How does a nanobody grip a surface that is both oily and polar? The site on this target, a DUF1801 domain-containing protein from Chitinophaga, mixes methionines and aromatic rings, which favor burial, with charged groups that need water or a partner. Every structure and outcome here is a model's prediction, and experiments might disagree.

The target: MPGNINTPQAYIAQLEPARQVPFLRIWHILQQYIPKGFQEQLSYGMPGFVVPHTLYPAGYHADPKLPLPFASLAAQKNYISLYYMGFMDETVLEWFAQQWEQMTGKQPDIGKCCLRFKKTTPVPDALLAQLAAKLTPEQWIGVYEKGLGR

The starting nanobody: QVQLVESGGGSVQAGGSLRLSCAASGTTLSDYNLGWFRQAPGKEREGVAALITNDDTAYYADSVKGRFTVSLDNAKNTVYLQMNSLKPEDTALYYCAASTWPFVRVDSEKEYNYWGQGTQVTVSA

Predicted structure:
């Protein structure tokens, strides 16, 4: 139903068909390569992956009733945003940026854990697969807690 | 060391306008999501506006929607709150805040890591 967006599939279905194609290309890579233990669901209203409370009972520090977010994908007006929380680890960010530049000849458009794909942005599927698989839930929890000063 | 300093507060009659500024030192504001909060005497601090700097999307509390506008000037490393059609209920100490988290909500103080000392806005009837 158009007014009841509560799953990743419902979110994607409400996109214009032409926008669904580039979105699904990235989304399917995430679905295939995100490690076991993350849970697929809406996260902040976006298709995403979270650490379920069964693995991290503390949940998200700003609202413990929410599971800890890890990654999400949003269709913005002029680009697709991949929010990948693993970029909080500077080693992961530096590795990804270097690989992206080597493969595409350009710097990735990354700010505050958000990688932007404009219409003309080349999509390096193999590198995105490596990124999606980069951190297990346990590794992400570690990065997250270090960021909180724990 | 990240420091946020608000300015532009003052007294104005109802219906008037003010523009608050928040200058940052020790950091680049576009590296953060940004927010404006306010606290009237004897009340809890409440969110007013949030700016997601990744995509330049702004969110507002219902009480100020349509009257207030948040914006970021990267060249001056300064975030603004344009306040129009001011009401006595807008009287408060206004704070700017910055968040290291990629998402923020206008009503979630816990998502903001850095805070200014505040600037007073007084709106007389």
């Amino acid at each position: 139903m158009p007014g009841n967006i509560n799953t990743p599939q419902a979110y994607i279905a409400q996109l214009e068909p032409a926008r669904q194609v580039p979105f699904l290309r990235i989304w399917h890579i995430l679905q295939q390569y995100i490690p076991k233990g993350f849970q697929e669901q809406l996260s902040y209203g976006m298709p995403g992956f979270v650490v379920p409370h069964t693995l991290y009972p503390a949940g998200y520090h700003a609202d413990p009733k929410l599971p800890l977010p890890f990654a999400s994908l949003a269709a913005q007006k002029n680009y697709i945003s991949l929010y990948y929380m693993g970029f909080m680890d500077e080693t992961v960010l530096e590795w990804f940026a270097q690989q992206w530049e080597q493969m595409t000849g350009k710097q990735p458009d990354i700010g505050k854990c958000c990688l932007r794909f404009k219409k003309t942005t080349p999509v390096p599927d193999a590198l995105l697969a490596q990124l999606a698989a980069k951190l297990t839930p346990e590794q992400w929890i570690g990065v997250y807690e270090k960021g909180l000063g724990r | 060391q990240v420091q946020l300093v608000e300015s532009g507060g003052g007294s104005v009659q109802a219906g008037g306008s003010l523009r608050l500024s928040c200058a940052a030192s020790g950091t680049t504001l576009s590296d953060y999501n940004l927010g404006w909060f306010r606290q009237a005497p004897g009340k809890e601090r409440e969110g007013v506006a949030a700016l997601i700097t990744n995509d330049d999307t702004a969110y507002y509390a219902d009480s100020v929607k349509g009257r207030f506008t948040v914006s970021l000037d990267n060249a001056k490393n300064t975030v603004y709150l344009q306040m129009n059609s001011l009401k006595p209920e807008d009287t408060a100490l206004y704070y700017c805040a910055a968040s290291t988290w990629p998402f923020v909500r206008v009503d979630s103080e816990k998502e903001y890591n850095y805070w200014g000392q505040g600037t007073q806005v007084t709106v007389s009837a």

Numbering runs sequentially along each chain, without an antibody scheme. Swapped residues are always the binder's.

## Positions 101 and 102

Would W101→V with P102→D be a step backward? Yes, predicted binding worsens sharply, and no reliable pose emerges. In CDR3, W101 lies against target H61, M85, M88, Y144 and L148, and P102 against Y83, M85 and C113. Shrinking one and charging the other plausibly spoils this largely nonpolar fit.

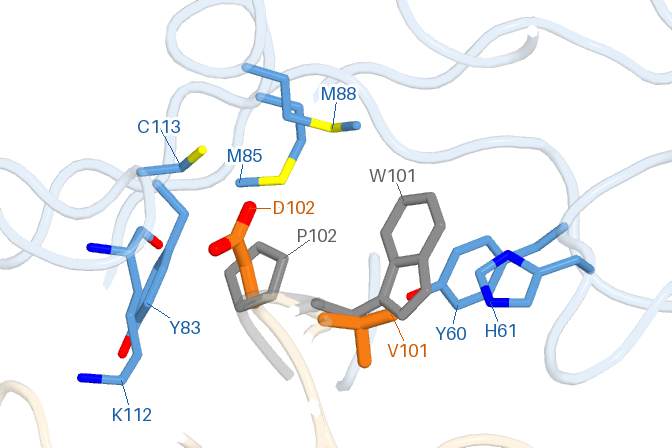
W101→V and P102→D near target H61, M85 and M88, with old side chains gray, new ones orange and target residues blue. The close-ups each come from a single predicted structure, whose polar contacts are dashed; the text goes by what most predictions agree on, which may be fewer bonds.

## Positions 100 and 101

Is the T100→I, W101→Q mutant a poorer binder than the running best? Yes, it is predicted to be. The pose shifts and I100 reaches target M88, but Q101 touches only target Y60. Glutamine probably cannot replace the broad tryptophan ring.

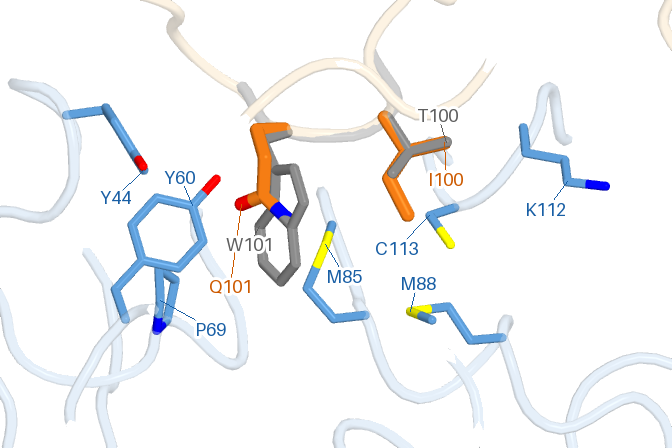
T100→I and W101→Q near target Y60 and M88, with the old binder laid onto the new pose.

## Positions 102 and 105

Is P102→W with R105→L likely to strengthen binding? No, it probably weakens it greatly, leaving no dependable pose. The mutant gives up both proline's backbone constraint and R105's salt bridge to target D63, and either could matter.

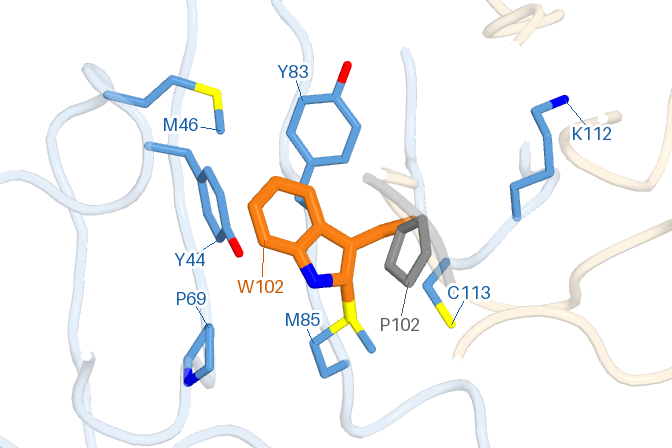
P102→W near target Y83, M85 and C113.

## Positions 30 and 32

Would S30→N with Y32→F set the binder back? No, the prediction is more like standing still. In CDR1, position 30 hydrogen-bonds to target K112 through its backbone, which asparagine preserves, and either ring at 32 only grazes that lysine.

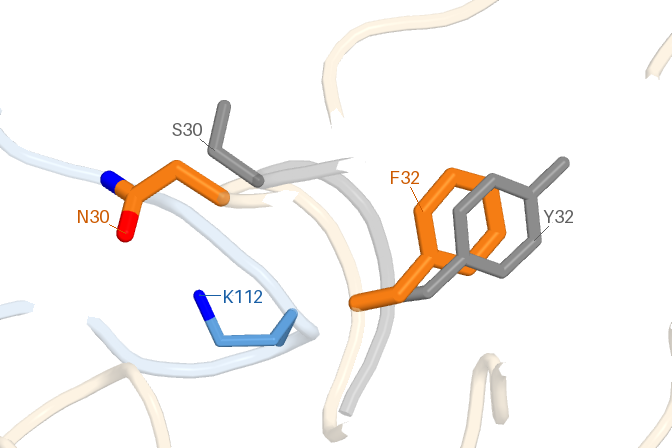
S30→N and Y32→F beside target K112.

## Positions 102 and 105 again

Does P102→F with R105→L make a poorer binder? Yes, far poorer by prediction, with no settled pose. Another ring displaces proline from target Y83, M85 and C113, but the recurring leucine keeps us from blaming the ring alone.

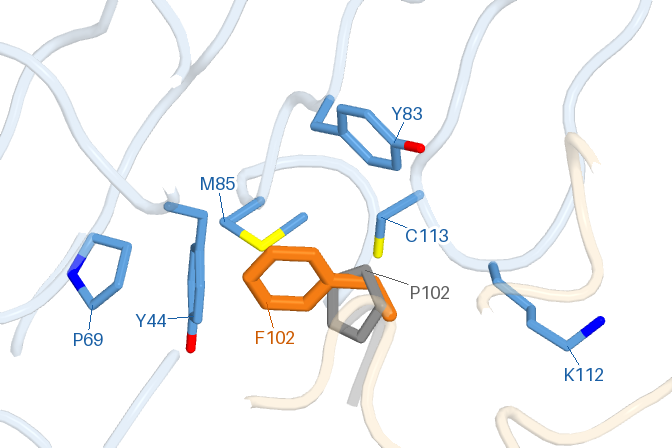
P102→F near target Y83, M85 and C113.

## Positions 30 and 99

Should S30→T with S99→L strengthen binding? No, expect much weaker binding and an uncertain pose. S30 bonds to target K112 through its backbone, and S99 has no lasting target contact, so the contacts leave this unexplained.

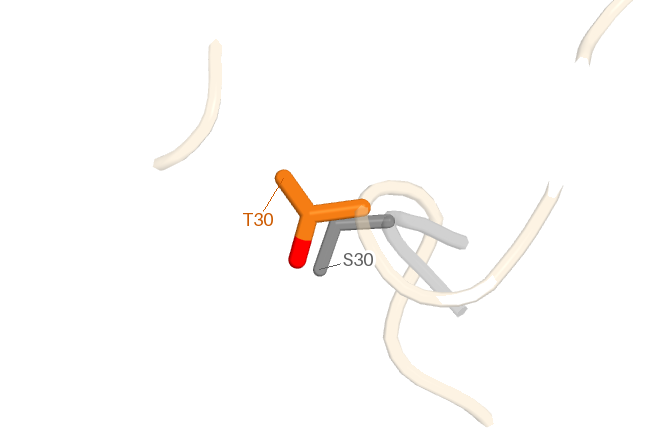
S30→T, with no target residue close enough to draw.

## Positions 103 and 108

Would F103→M with S108→Y be a step backward? No, a predicted step forward, and this becomes the running best. M103 keeps phenylalanine's neighbors, target Y44, M46 and Y83. Where serine only brushed target A62, Y108 rests against D63 and L66. That added surface may help, although binder R105 loses its salt bridge.

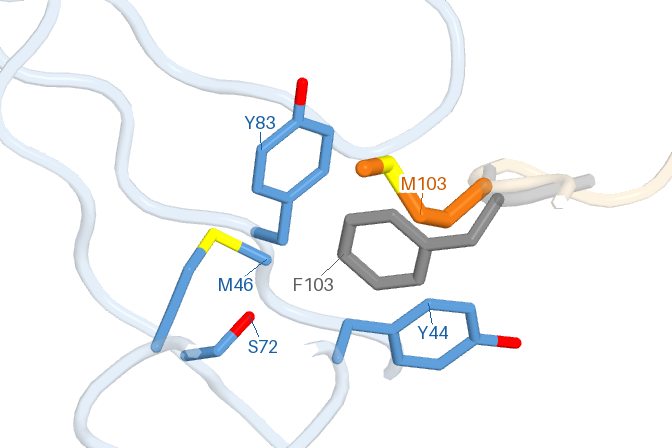
F103→M among target Y44, M46 and Y83.

## Positions 32 and 54

Is the Y32→D, N54→R mutant a poorer binder? Yes, much poorer in the model, which cannot place it reliably. N54, in CDR2, hydrogen-bonds with target G111, K112 and R116. A long, positive arginine likely suits that positive neighborhood badly, though D32 may contribute.

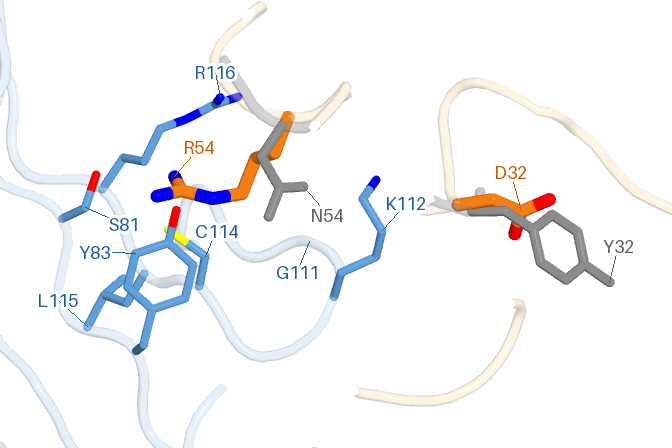
Y32→D and N54→R, laid onto the earlier pose, near target G111, K112 and R116.

## Positions 102 and 110

Is P102→E with K110→N likely to tighten binding? No, it probably loosens it severely, and no clear pose remains. P102 sits against target M85, K112 and C113, and K110 against A62. Burying a carboxylate in proline's place could be costly, even near a lysine.

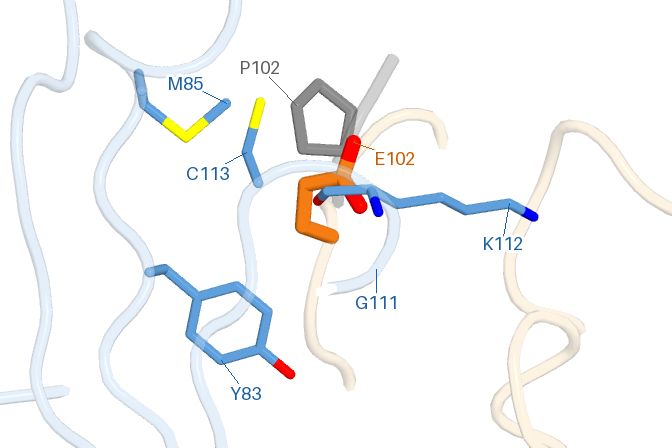
P102→E near target M85, K112 and C113.

## Positions 31 and 53

Would D31→H with T53→N lose ground? Yes, predicted binding worsens. Binder T53 and N54 both lose their hydrogen bonds to target K112, while H31 skims it as aspartate did. Losing a negative charge near that lysine may also matter.

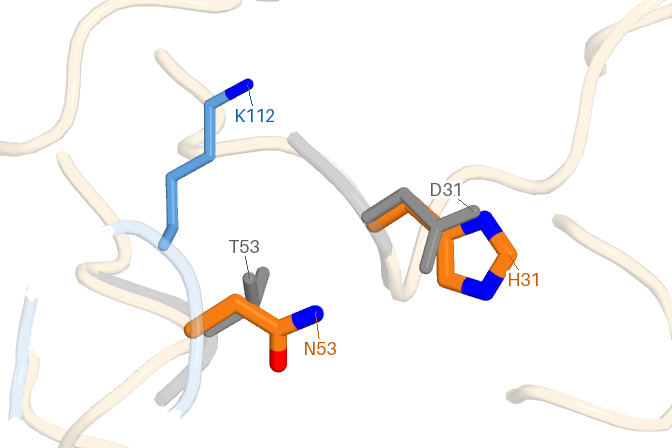
D31→H and T53→N beside target K112.

## Positions 103 and 105

Does M103→L with R105→S give a poorer binder? No, a better one by prediction, and both swaps carry forward. L103 adds target M85 to its contacts with Y44, M46 and Y83, while S105 lets go of Y44. Binder D55 gains hydrogen bonds to target S81 and Y83. Branched leucine may fill this hydrophobic patch better, and R105 appears dispensable.

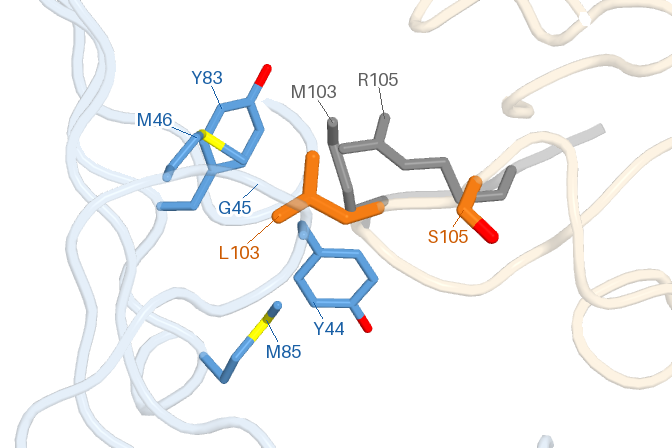
M103→L and R105→S near target Y44, M46, Y83 and M85.

## Positions 33 and 52

Is N33→L with I52→T likely to strengthen binding? No, it probably weakens it drastically, with no trustworthy pose. N33 and I52 only graze target K112 and Y83, respectively, so contacts explain little. Perhaps they support the binder's loops.

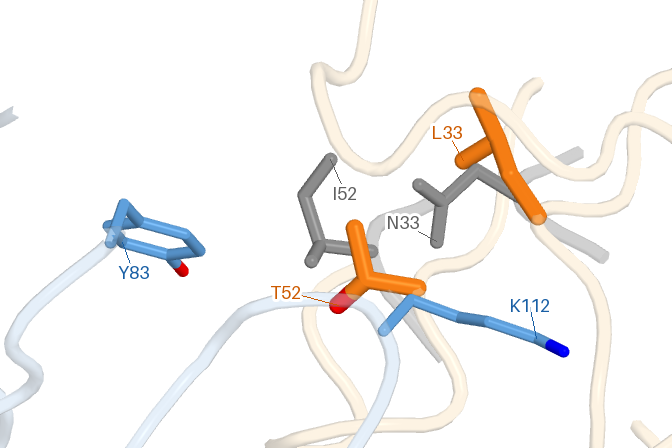
N33→L and I52→T near target Y83 and K112.

## Positions 55 and 110

Would D55→T with K110→R be a step backward? Yes, modelled binding declines. D55 hydrogen-bonds to target Q76, Y79, S81 and Y83 and pairs with R116, whereas T55 holds only Y79. R110 still meets target A62, so the likelier cause is losing that network with little in return.

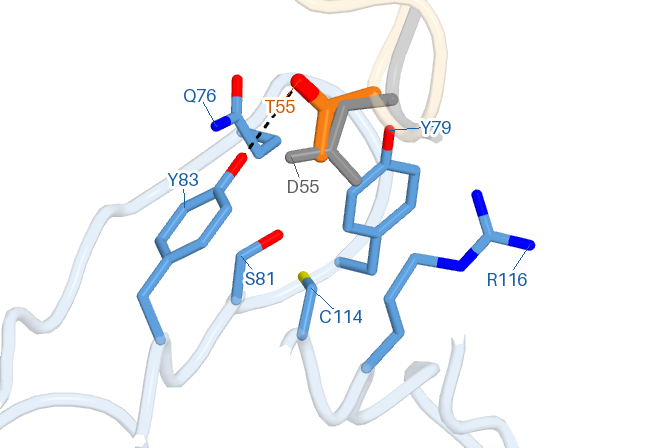
D55→T near target Q76, Y79, S81, Y83 and R116.

## Positions 53 and 108

Is the T53→N, Y108→R mutant a poorer binder? No, it is predicted to be equivalent, and the running best stays. R108 keeps target L66 but loses D63. N53 again drops the bond to target K112, suggesting that this bond is not essential.

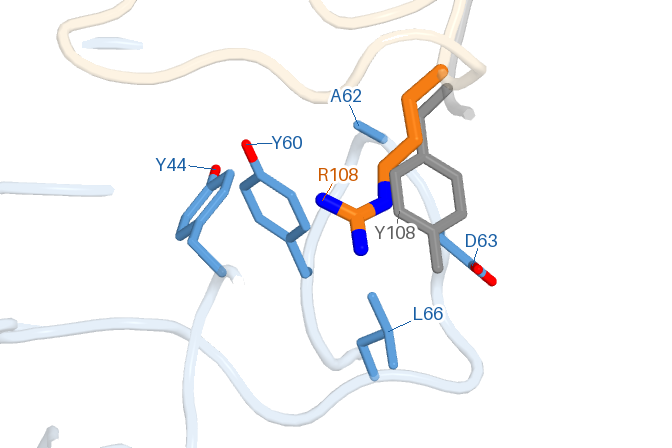
Y108→R near target A62, D63 and L66.

## Positions 102 and 108

Should P102→W with Y108→K improve binding? No, it probably weakens it. W102 does fit here, reaching target M88 and W140, and K108 forms a salt bridge with target D63. But binder W101 loses M88, so the new ring may be competing with its neighbor.

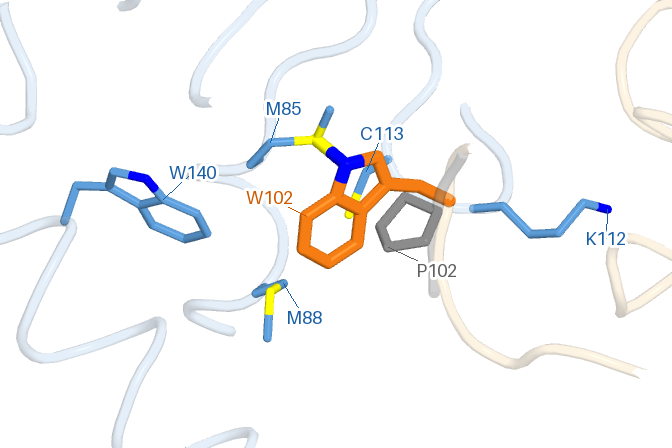
P102→W among target M85, M88, C113 and W140.

## Positions 101 and 108

Would W101→G with Y108→R set the binder back? Yes, predicted binding falls steeply, and the pose becomes unreliable. Y108→R was tolerated earlier, which points to glycine: it has no side chain to cover target Y60, H61, M88 and Y144.

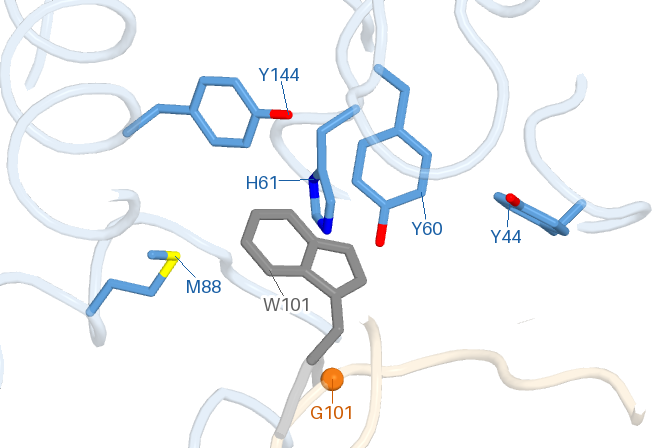
W101→G near target Y60, H61, M88 and Y144.

## Positions 55 and 107

Does D55→I with D107→G make a poorer binder? No, a better one in the model, and it becomes the running best. I55 trades aspartate's polar network for contact with target M46 and Q76, plus a backbone bond to Q76. Unlike threonine, it reaches the methionine, which may repay the loss. Position 107 has no stable target contact either way, but glycine could help by reshaping CDR3.

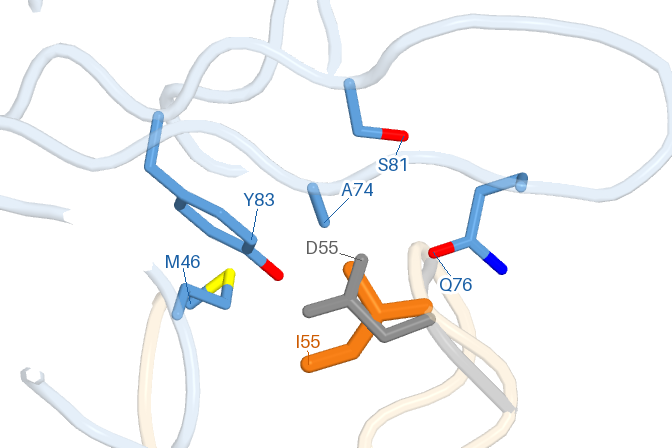
D55→I near target M46, Q76 and Y83, with the old binder laid onto the new pose.

## Positions 59 and 108

Is Y59→K with Y108→E likely to strengthen binding? No, it probably weakens it greatly. K59 still touches target Y44 but loses tyrosine's hydrogen bond to that residue's backbone. E108 leaves target H61 and A62, perhaps repelled by nearby D63.

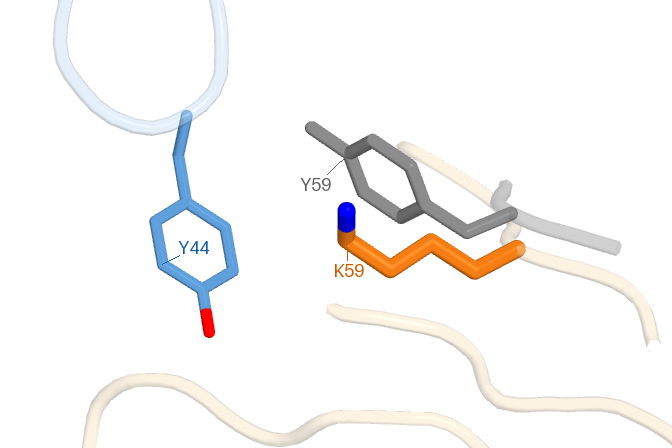
Y59→K beside target Y44.

## What the target wants

The best design overall carries D55→I, F103→L, R105→S, D107→G and S108→Y, and is predicted to bind far better than the start.

Its sequence: QVQLVESGGGSVQAGGSLRLSCAASGTTLSDYNLGWFRQAPGKEREGVAALITNIDTAYYADSVKGRFTVSLDNAKNTVYLQMNSLKPEDTALYYCAASTWPLVSVGYEKEYNYWGQGTQVTVSA

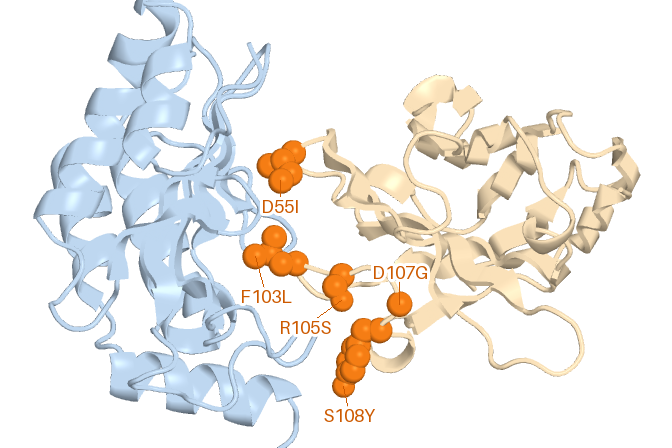
The final complex, with the target pale blue, the binder pale orange and side chains that differ from the start as orange spheres.

The predictions favor a hydrophobic CDR3 center: a broad tryptophan at 101 against target H61, M88, Y144 and L148, a compact proline at 102 against M85 and C113, and leucine at 103 among Y44, Y60, P69, Y83 and M85. Beside these, small serine suits 105, and tyrosine at 108 covers target H61 and A62, though arginine was tolerated there.

In CDR2, they favor asparagine at 54 to bond with target G111, K112 and R116, nonpolar isoleucine at 55 to reach M46, and tyrosine at 59 against Y44. CDR1 holds target K112 largely through its backbone.

Because swaps came in pairs, individual credit remains uncertain. Still, the predictions argue against shrinking 101, putting charge or large rings at 102, introducing positive residues at 54 or 59 or an acid at 108, and assuming that positions with little target contact, such as 33, 52 and 99, are free to change.